# Mutations in a nanobody directed at an importin N-terminal domain-containing protein

The target is an importin N-terminal domain-containing protein from Pezizomycotina.

Target sequence: MAANDIEITSINEVEQLVKRLYLPGTPWEIAGIQETLQRLQRSPDGWQLADTLLSRDDDKVRFFGALTFTVKLNSDW

Starting nanobody, numbered sequentially along the chain: DVQLQASGGGSVQAGGSLRLSCVASQNISRMFSLGWYRQVPGSQRERVALILLGRPEYAGSVEGRFTISRDNAKNSIYLQMNNLKPEDSAVYYCRAAHDDPYWGQGTQVTVSS

This is the structural model for those sequences.
Amino acid sequence: MAANDIEITSINEVEQLVKRLYLPGTPWEIAGIQETLQRLQRSPDGWQLADTLLSRDDDKVRFFGALTFTVKLNSDW
Amino acid sequence: DVQLQASGGGSVQAGGSLRLSCVASQNISRMFSLGWYRQVPGSQRERVALILLGRPEYAGSVEGRFTISRDNAKNSIYLQMNNLKPEDSAVYYCRAAHDDPYWGQGTQVTVSS
Repeated sequence: MAANDIEITSINEVEQLVKRLYLPGTPWEIAGIQETLQRLQRSPDGWQLADTLLSRDDDKVRFFGALTFTVKLNSDW
Repeated sequence: DVQLQASGGGSVQAGGSLRLSCVASQNISRMFSLGWYRQVPGSQRERVALILLGRPEYAGSVEGRFTISRDNAKNSIYLQMNNLKPEDSAVYYCRAAHDDPYWGQGTQVTVSS
């Protein structure tokens, strides 16, 4: 699978992808991950994603949940 | 654990239509993804259509011909397959995922030319 063709279909995979952003990677790889996560954030059920991530055990994942909440406020308001 | 029961498969002539159904044992309204995959013997299971956080997404080979939908009240996921082609022949599996994926047992679709 190409770096910009990241397939994410579960919460556990979202968490892994968020954590991956805090590890070294090429600019293309990091941009692809960010693009994938942003697409998920802008989804119709992105509020549900934000709510779910805020309850997880990892600080990076919870922070992404908070950011997702902000994204939805800006996009849906 | 979520149990999924797929149905609606069968044999049709090319150009025909089928509607697949999948009933879940639990509420599906808050699932991260819901969808359909298919597999031809000897190949890997491939994505056909998903509702991903409320957004429908389709494989390019089926876009415009297949429509995924759900009915939360019936805990059901559907795949309307129109203008079927022989290359659509496969076992179709429904899938629901939140933390982890759960799979149905599959239903055979056979399209003859």

Every structure and every change in binding described here is computed rather than measured.

## Trial 1: S33N and L53I

With S33N and L53I, the modelled complex appears far less stable than that of the starting design, which remains the current lead. Originally, binder Ser33 in CDR1 hydrogen-bonds to the backbone of target Thr9, while binder Leu53 in CDR2 rests against target Leu40, Ser43, Asp45 and Leu49. The variant cannot be placed reliably on the target, and the effects of the two mutations cannot be separated.

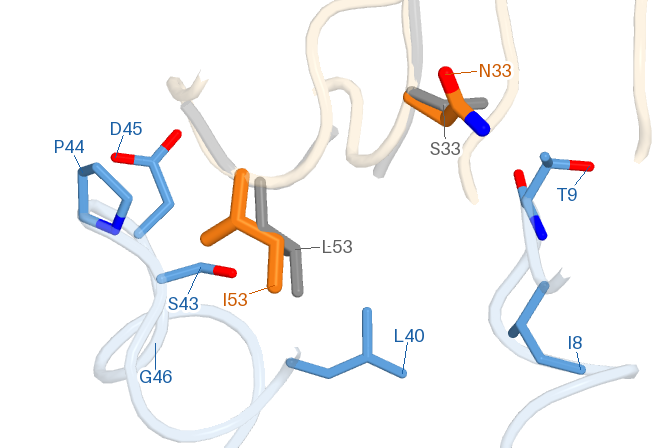
S33N and L53I laid onto the earlier pose, with old side chains gray, new ones orange, and target residues including Thr9, Leu40 and Asp45 blue. In every panel, a dashed line is a polar contact in that particular model; a bond that most other predictions lack is treated as absent in the text.

## Trial 2: S33A and H98A

Set against the current lead, the S33A and H98A variant is predicted to bind far more weakly. Alanine removes the hydroxyl of binder Ser33 beside target Thr9, and the ring with which His98 in CDR3 covers target Ile11. No dependable pose emerges, and either loss could be responsible.

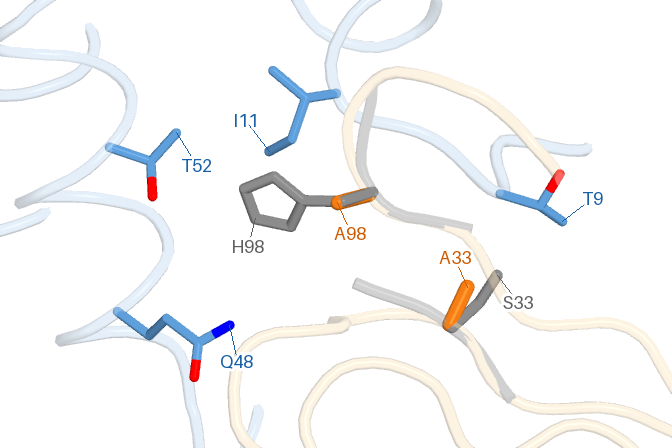
S33A and H98A overlaid on the earlier pose, near target Thr9 and Ile11.

## Trial 3: L52E

For L52E, the predicted binding outlook is strongly negative. Binder Leu52 in CDR2 makes a hydrophobic contact with target Leu40. The variant has no trustworthy pose, but stripping water from a carboxylate beside a leucine is plausibly costly.

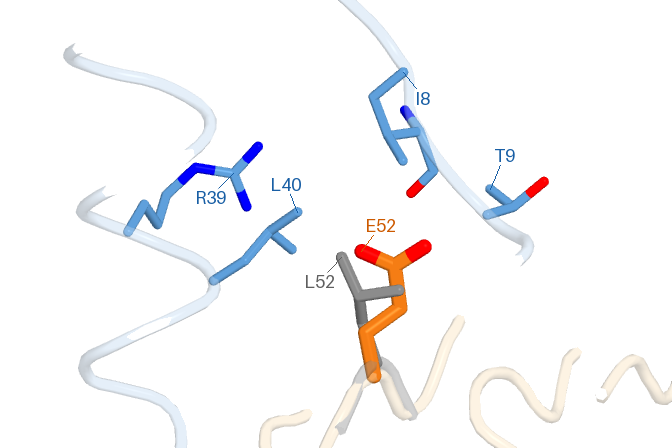
L52E overlaid on the earlier pose, near target Ile8, Arg39 and Leu40.

## Trial 4: L53H

The net prediction for L53H is much poorer binding. Binder Leu53 lies against target Leu40 and Leu49 while its backbone hydrogen-bonds to that of target Asp45. With histidine, the binding mode becomes uncertain, suggesting that a flat, polar ring fits this aliphatic site badly.

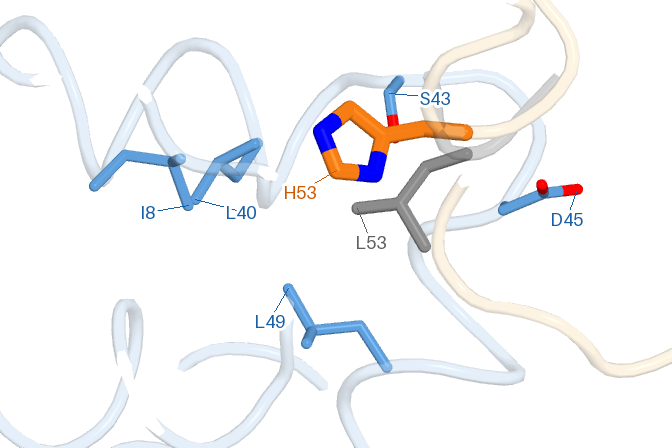
L53H among target Leu40, Ser43, Asp45 and Leu49.

## Trial 5: L52Y

In the model, L52Y seems to bind far less strongly than the current lead. Tyrosine could in principle preserve the hydrophobic contact of binder Leu52 with target Leu40, yet no reliable complex results. Together with the glutamate result, this suggests that both size and polarity matter here.

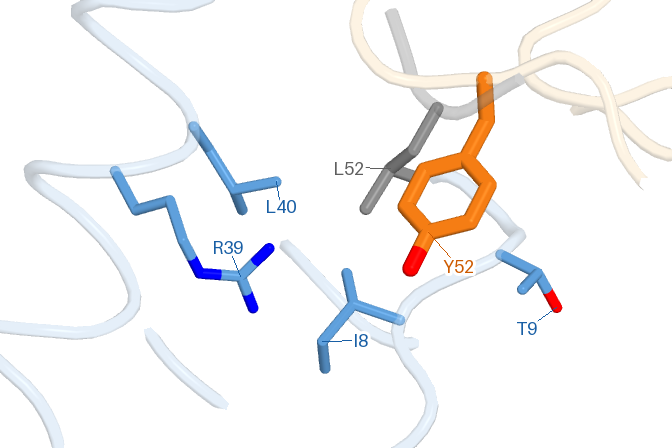
L52Y beside target Ile8, Thr9, Arg39 and Leu40.

## Trial 6: F32I

Carrying F32I, the modelled complex appears more stable, and this variant becomes the current lead. Binder Phe32 in CDR1 touches target Ile8 through Ile11, as well as Val14, Leu40 and Leu49; isoleucine retains only Ser10 and Ile11. Elsewhere, binder Leu52, Arg55 and Asp99 gain packing against target Ile8, Pro44 and Ile11, respectively. Binder Arg30 loses its packing on target Gln48 and its salt bridge to Asp51, and binder Leu53 no longer packs against target Ser43.

The smaller side chain may let the neighbouring loops settle more comfortably, although the contacts alone do not explain the gain.

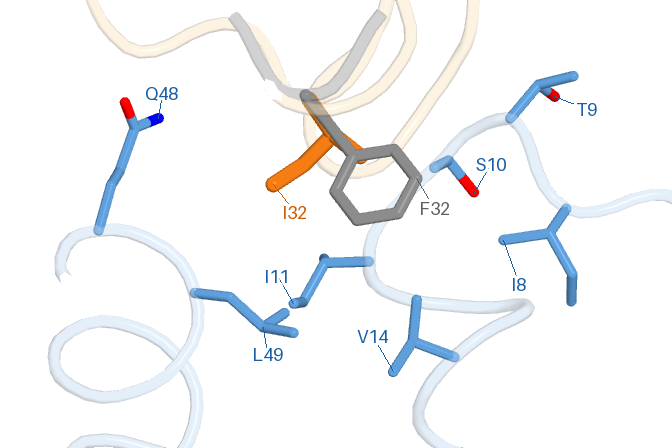
F32I with target Ile8, Ser10, Ile11, Val14 and Leu49.

## Trial 7: L53T

Compared with the current lead, L53T has far inferior predicted binding. Binder Leu53 packs against target Leu40, Asp45 and Leu49 and makes backbone hydrogen bonds to target Ser43 and Asp45. Threonine gives no well-defined pose; being shorter, polar and branched near the backbone, it probably cannot fill the same space.

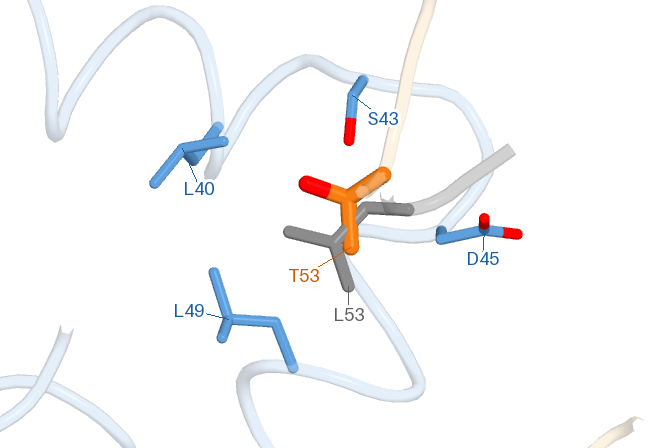
L53T among target Leu40, Ser43, Asp45 and Leu49.

## Trial 8: A97V and D100Y

The computed outlook for A97V with D100Y is strongly unfavourable. Both positions lie in CDR3, where Ala97 grazes target Thr9 and Ser10, and Asp100 only just reaches target Asn12. The variant cannot be positioned with confidence. Added bulk at either site might crowd the interface.

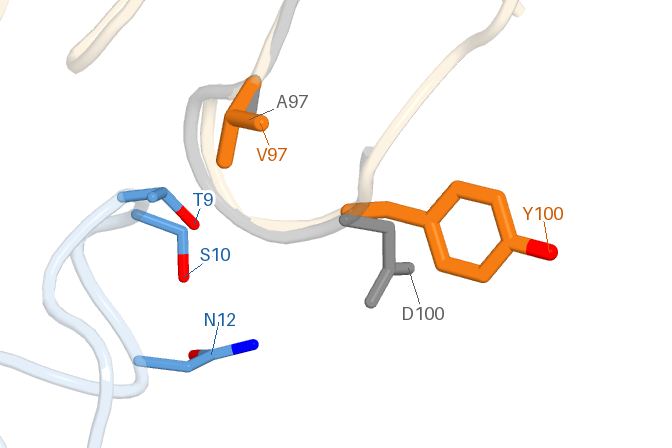
A97V and D100Y overlaid on the earlier pose, near target Thr9, Ser10 and Asn12.

## Trial 9: A97G

Overall, A97G is predicted to weaken binding greatly. The slight contact of binder Ala97 with target Thr9 and Ser10 hardly explains so large an effect, and there is no reliable variant structure to inspect. Glycine may loosen CDR3, or leave a gap where the methyl group sat.

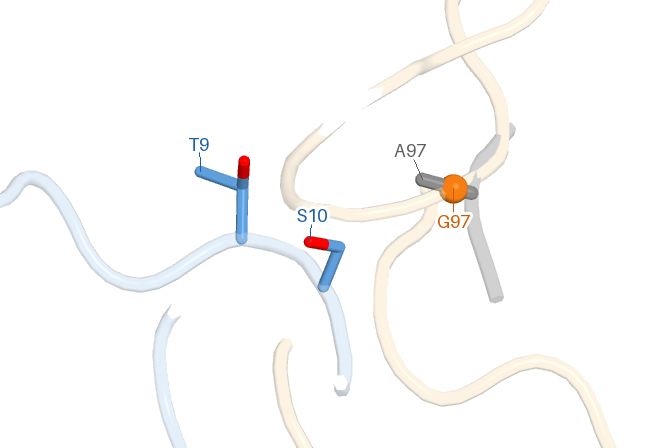
A97G overlaid on the earlier pose, beside target Thr9 and Ser10.

## Trial 10: L50S and D100S

The L50S and D100S variant seems, by prediction, to bind about as strongly as the current lead, and is not carried forward. Binder Leu50 in CDR2 brushes target Ile8 and Thr9, as binder Asp100 does target Asn12, and neither serine keeps a persistent contact. The backbone of target Thr9 exchanges a hydrogen bond with binder Ser33 for one with Arg95, and binder Arg55 loses its packing on target Pro44. Both mutated positions appear peripheral enough to accept a small polar residue.

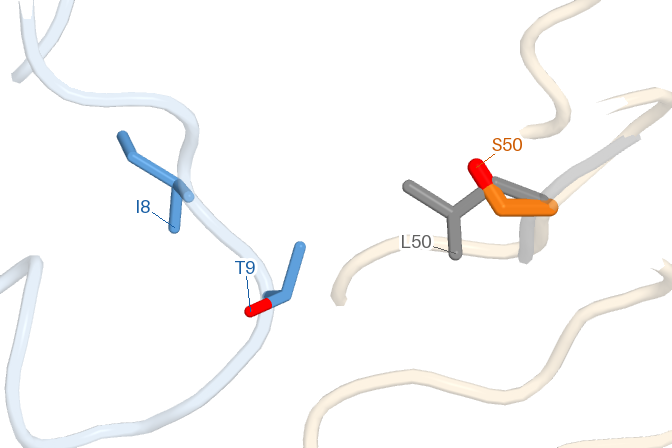
L50S beside target Ile8 and Thr9.

## Trial 11: I32T and L53P

With I32T and L53P, the computed complex appears far less stable than that of the current lead. Threonine adds polarity where binder Ile32 meets target Ser10 and Ile11. Proline removes the leucine side chain and amide hydrogen of binder Leu53, whose backbone bonds to target Ser43 and Asp45. Earlier results at position 53 make proline the likelier cause, but the pose is unresolved and neither mutation is isolated.

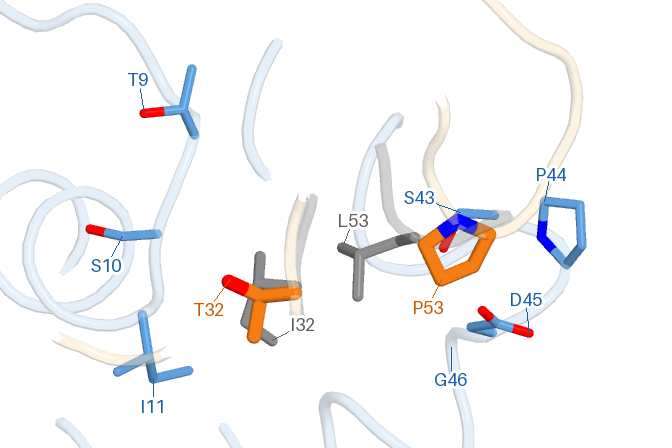
I32T and L53P overlaid on the earlier pose, near target Ser10, Ile11, Ser43 and Asp45.

## Trial 12: S33N

Set against the current lead, S33N alone is far inferior in predicted binding. Like serine, the asparagine packs against target Thr9 and hydrogen-bonds to its backbone, which also gains a bond from binder Arg95. However, binder Arg55 loses its hydrogen bond to the backbone of target Arg39 and its packing on Ser43 and Pro44. The larger residue may keep its local contacts at the cost of displacing CDR2.

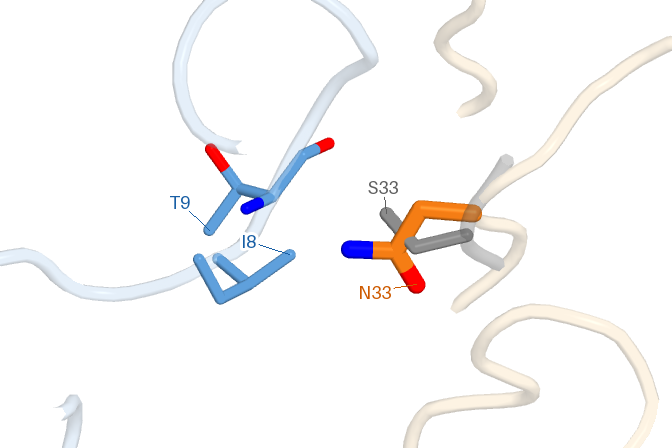
S33N beside target Ile8 and Thr9.

## Trial 13: R55L

The predicted outlook for R55L is positive, and the mutation joins F32I in the current lead. Leucine at this CDR2 position gives up the arginine's hydrogen bond to the backbone of target Arg39 but still lies against target Ser43 and Pro44. Binder Met31 gains a backbone hydrogen bond to target Gln48, while target Met1 gains packing from binder Leu52 and a hydrogen bond from binder Glu57. Leucine plausibly preserves the useful nonpolar contact while removing a positive charge near target Arg39.

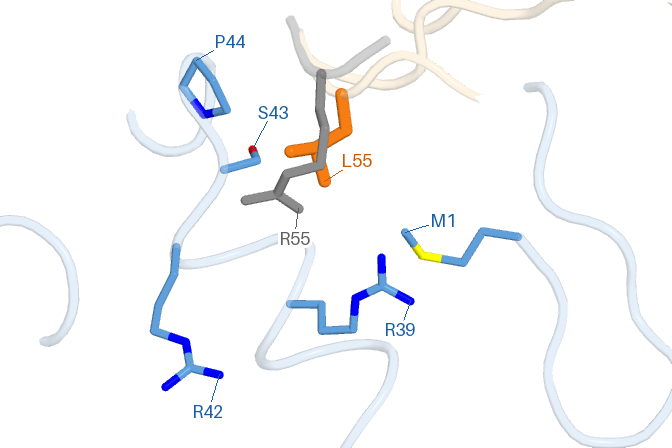
R55L with target Met1, Arg39, Ser43 and Pro44.

## Trial 14: R95L and P101D

The net prediction for R95L with P101D is improved binding, and both CDR3 mutations enter the current lead. Binder Arg95 hydrogen-bonds to the side chain and backbone of target Thr9, which leucine merely grazes. Binder Pro101 has no lasting contact, whereas aspartate lightly touches target Thr9 and Ser10.

Framework Arg47 now hydrogen-bonds to target Thr9 and the backbone of Ile8, and binder Arg30 packs against target Gln48 again. Binder Ser33 loses its packing on target Thr9, and binder Asp99 a backbone bond to target Ser10. One arginine may be taking over from another, but neither mutation can be credited alone.

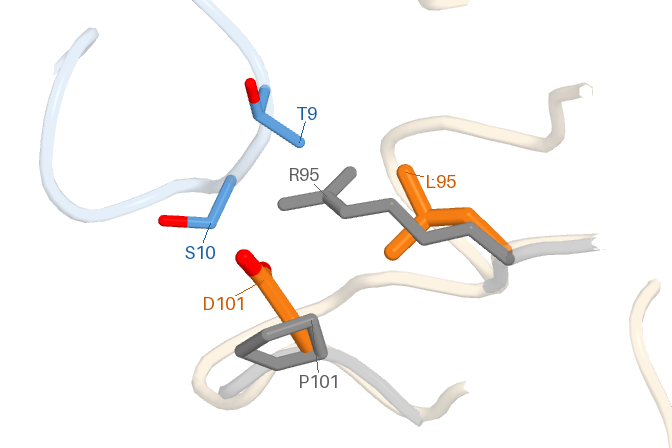
R95L and P101D beside target Thr9 and Ser10.

## Trial 15: G54S and E57P

In the model, the G54S and E57P variant seems to bind far less strongly than the current lead. In CDR2, the backbone of Gly54 hydrogen-bonds to target Asp45, while Glu57 packs against target Met1 and bonds to its backbone. No credible pose is obtained. Losing glycine and introducing proline both restrict backbone geometry, so either could distort the loop.

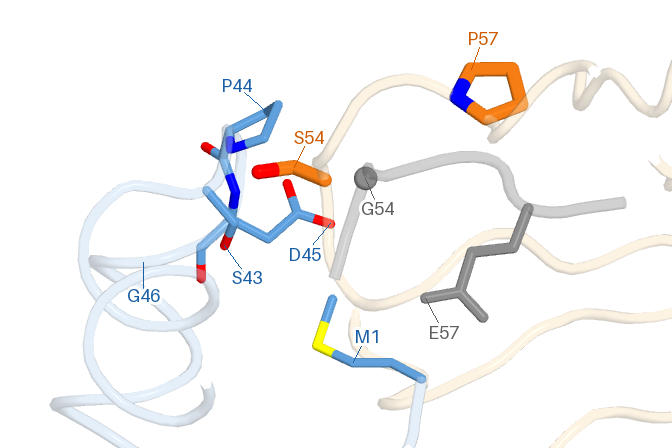
G54S and E57P overlaid on the earlier pose, near target Met1, Pro44 and Asp45.

## Trial 16: A97V

Carrying A97V alone, the predicted complex appears far less stable than that of the current lead. Binder Ala97 now sits against target Thr9 and Ser10, and valine leaves the binding mode undefined. Since glycine also fares badly, a methyl group seems to be about the size this site accommodates.

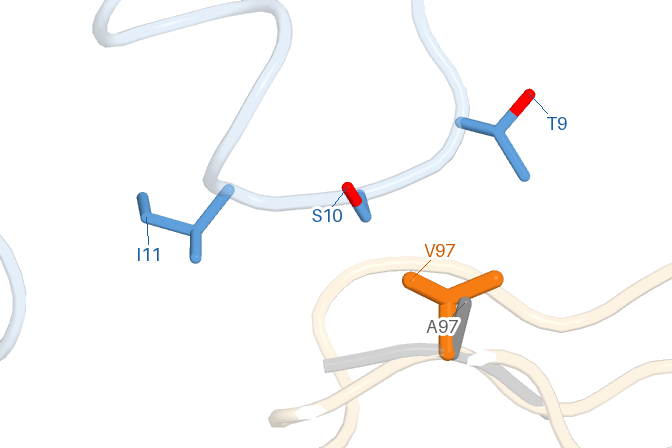
A97V overlaid on the earlier pose, near target Thr9, Ser10 and Ile11.

## Trial 17: L55E and D101E

Compared with the current lead, L55E with D101E has far inferior computed binding. Binder Leu55 rests on target Ser43 and Pro44, whereas glutamate scarcely reaches Pro44, and binder Leu52 and Glu57 lose hold of target Met1. New packing of binder Glu101 and Leu95 on target Thr9 does not compensate. Lost nonpolar contact at position 55 is a plausible cause, although D101E may contribute.

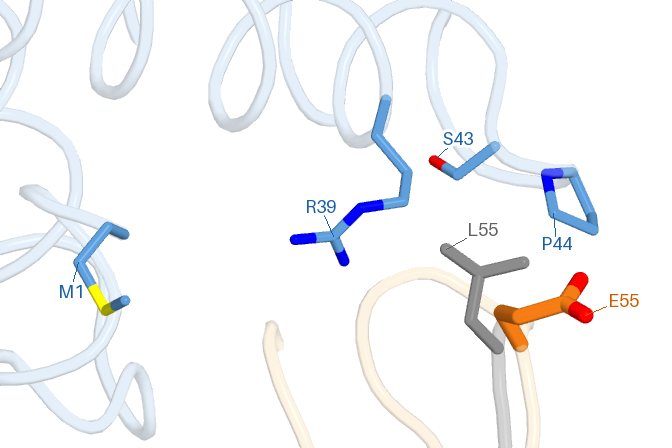
L55E with target Met1, Arg39, Ser43 and Pro44.

## Trial 18: L55R and D101S

For L55R with D101S, the predicted outlook is negative. The restored arginine keeps the packing on target Ser43 and Pro44 and bonds to the backbone of target Arg39 and Arg42, while binder Ser101, like aspartate, only skims target Thr9 and Ser10. Binder Glu57 gains a salt bridge to target Arg39, but CDR1 loses packing and a hydrogen bond at target Gln48, and its salt bridge to Asp51. The result agrees with the earlier preference for Leu55, though D101S is not tested separately.

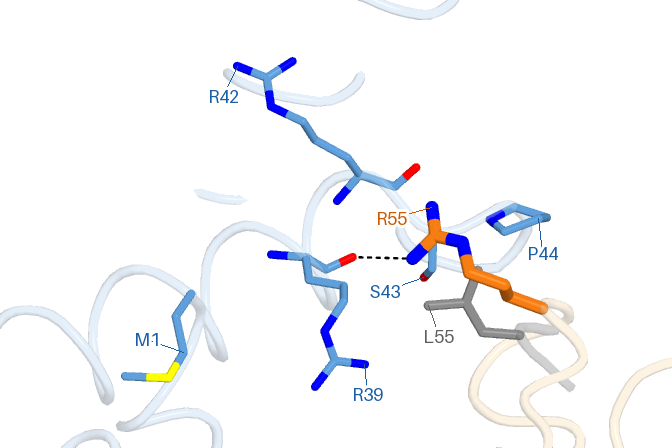
L55R with target Arg39, Arg42, Ser43 and Pro44.

## Trial 19: L52E

On balance, L52E is again predicted to bind much more poorly than the current lead. Binder Leu52 now contacts target Met1, Ile8 and Leu40; glutamate keeps only Leu40 and adds a salt bridge to target Arg39. Despite some new packing elsewhere, binder Arg47 loses its hydrogen bonds to target Ile8 and Thr9. The ion pair apparently cannot repay the loss of hydrophobic contact.

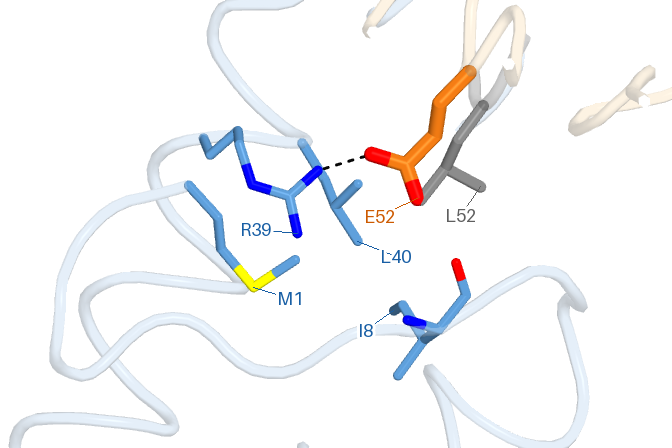
L52E among target Met1, Ile8, Arg39 and Leu40.

## The resulting design and the target's preferences

The best design is that of trial 14. It carries F32I, R55L, R95L and P101D, has a confidently modelled interface, and is predicted to bind far better than the starting nanobody.

Final sequence: DVQLQASGGGSVQAGGSLRLSCVASQNISRMISLGWYRQVPGSQRERVALILLGLPEYAGSVEGRFTISRDNAKNSIYLQMNNLKPEDSAVYYCLAAHDDDYWGQGTQVTVSS

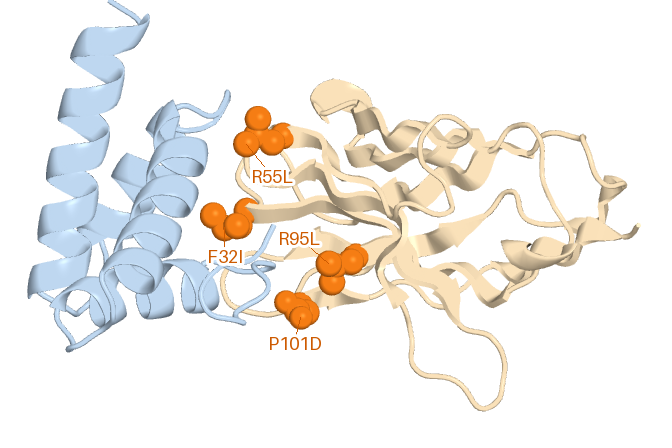
The whole complex, with the target pale blue, the binder pale orange, and the side chains from F32I, R55L, R95L and P101D as orange spheres.

The predictions favour a binder that holds two neighbouring regions of the target. Around target Leu40 to Leu49, CDR2 does best with leucine at positions 52, 53 and 55, supported by hydrogen bonds from the backbone of Leu53 and Gly54 to target Asp45. Along target Ile8 to Ile11, compact binder residues are preferred: isoleucine over phenylalanine at 32, serine at 33 and alanine at 97. Binder Leu95 and Asp101 are favoured as a pair, with Arg47 bonding to target Thr9. Salt bridges from binder Arg30, Arg47, Arg70 and Asp99 to target Asp51, Glu7, Asp45 and Arg56, respectively, complete the modelled interface, although none is tested directly.

Binder positions 50 and 100 appear to tolerate serine. The predictions argue against a negative charge or aromatic bulk at 52, polar replacements at 53, charge at 55, asparagine at 33, and either enlarging or removing the methyl group at 97.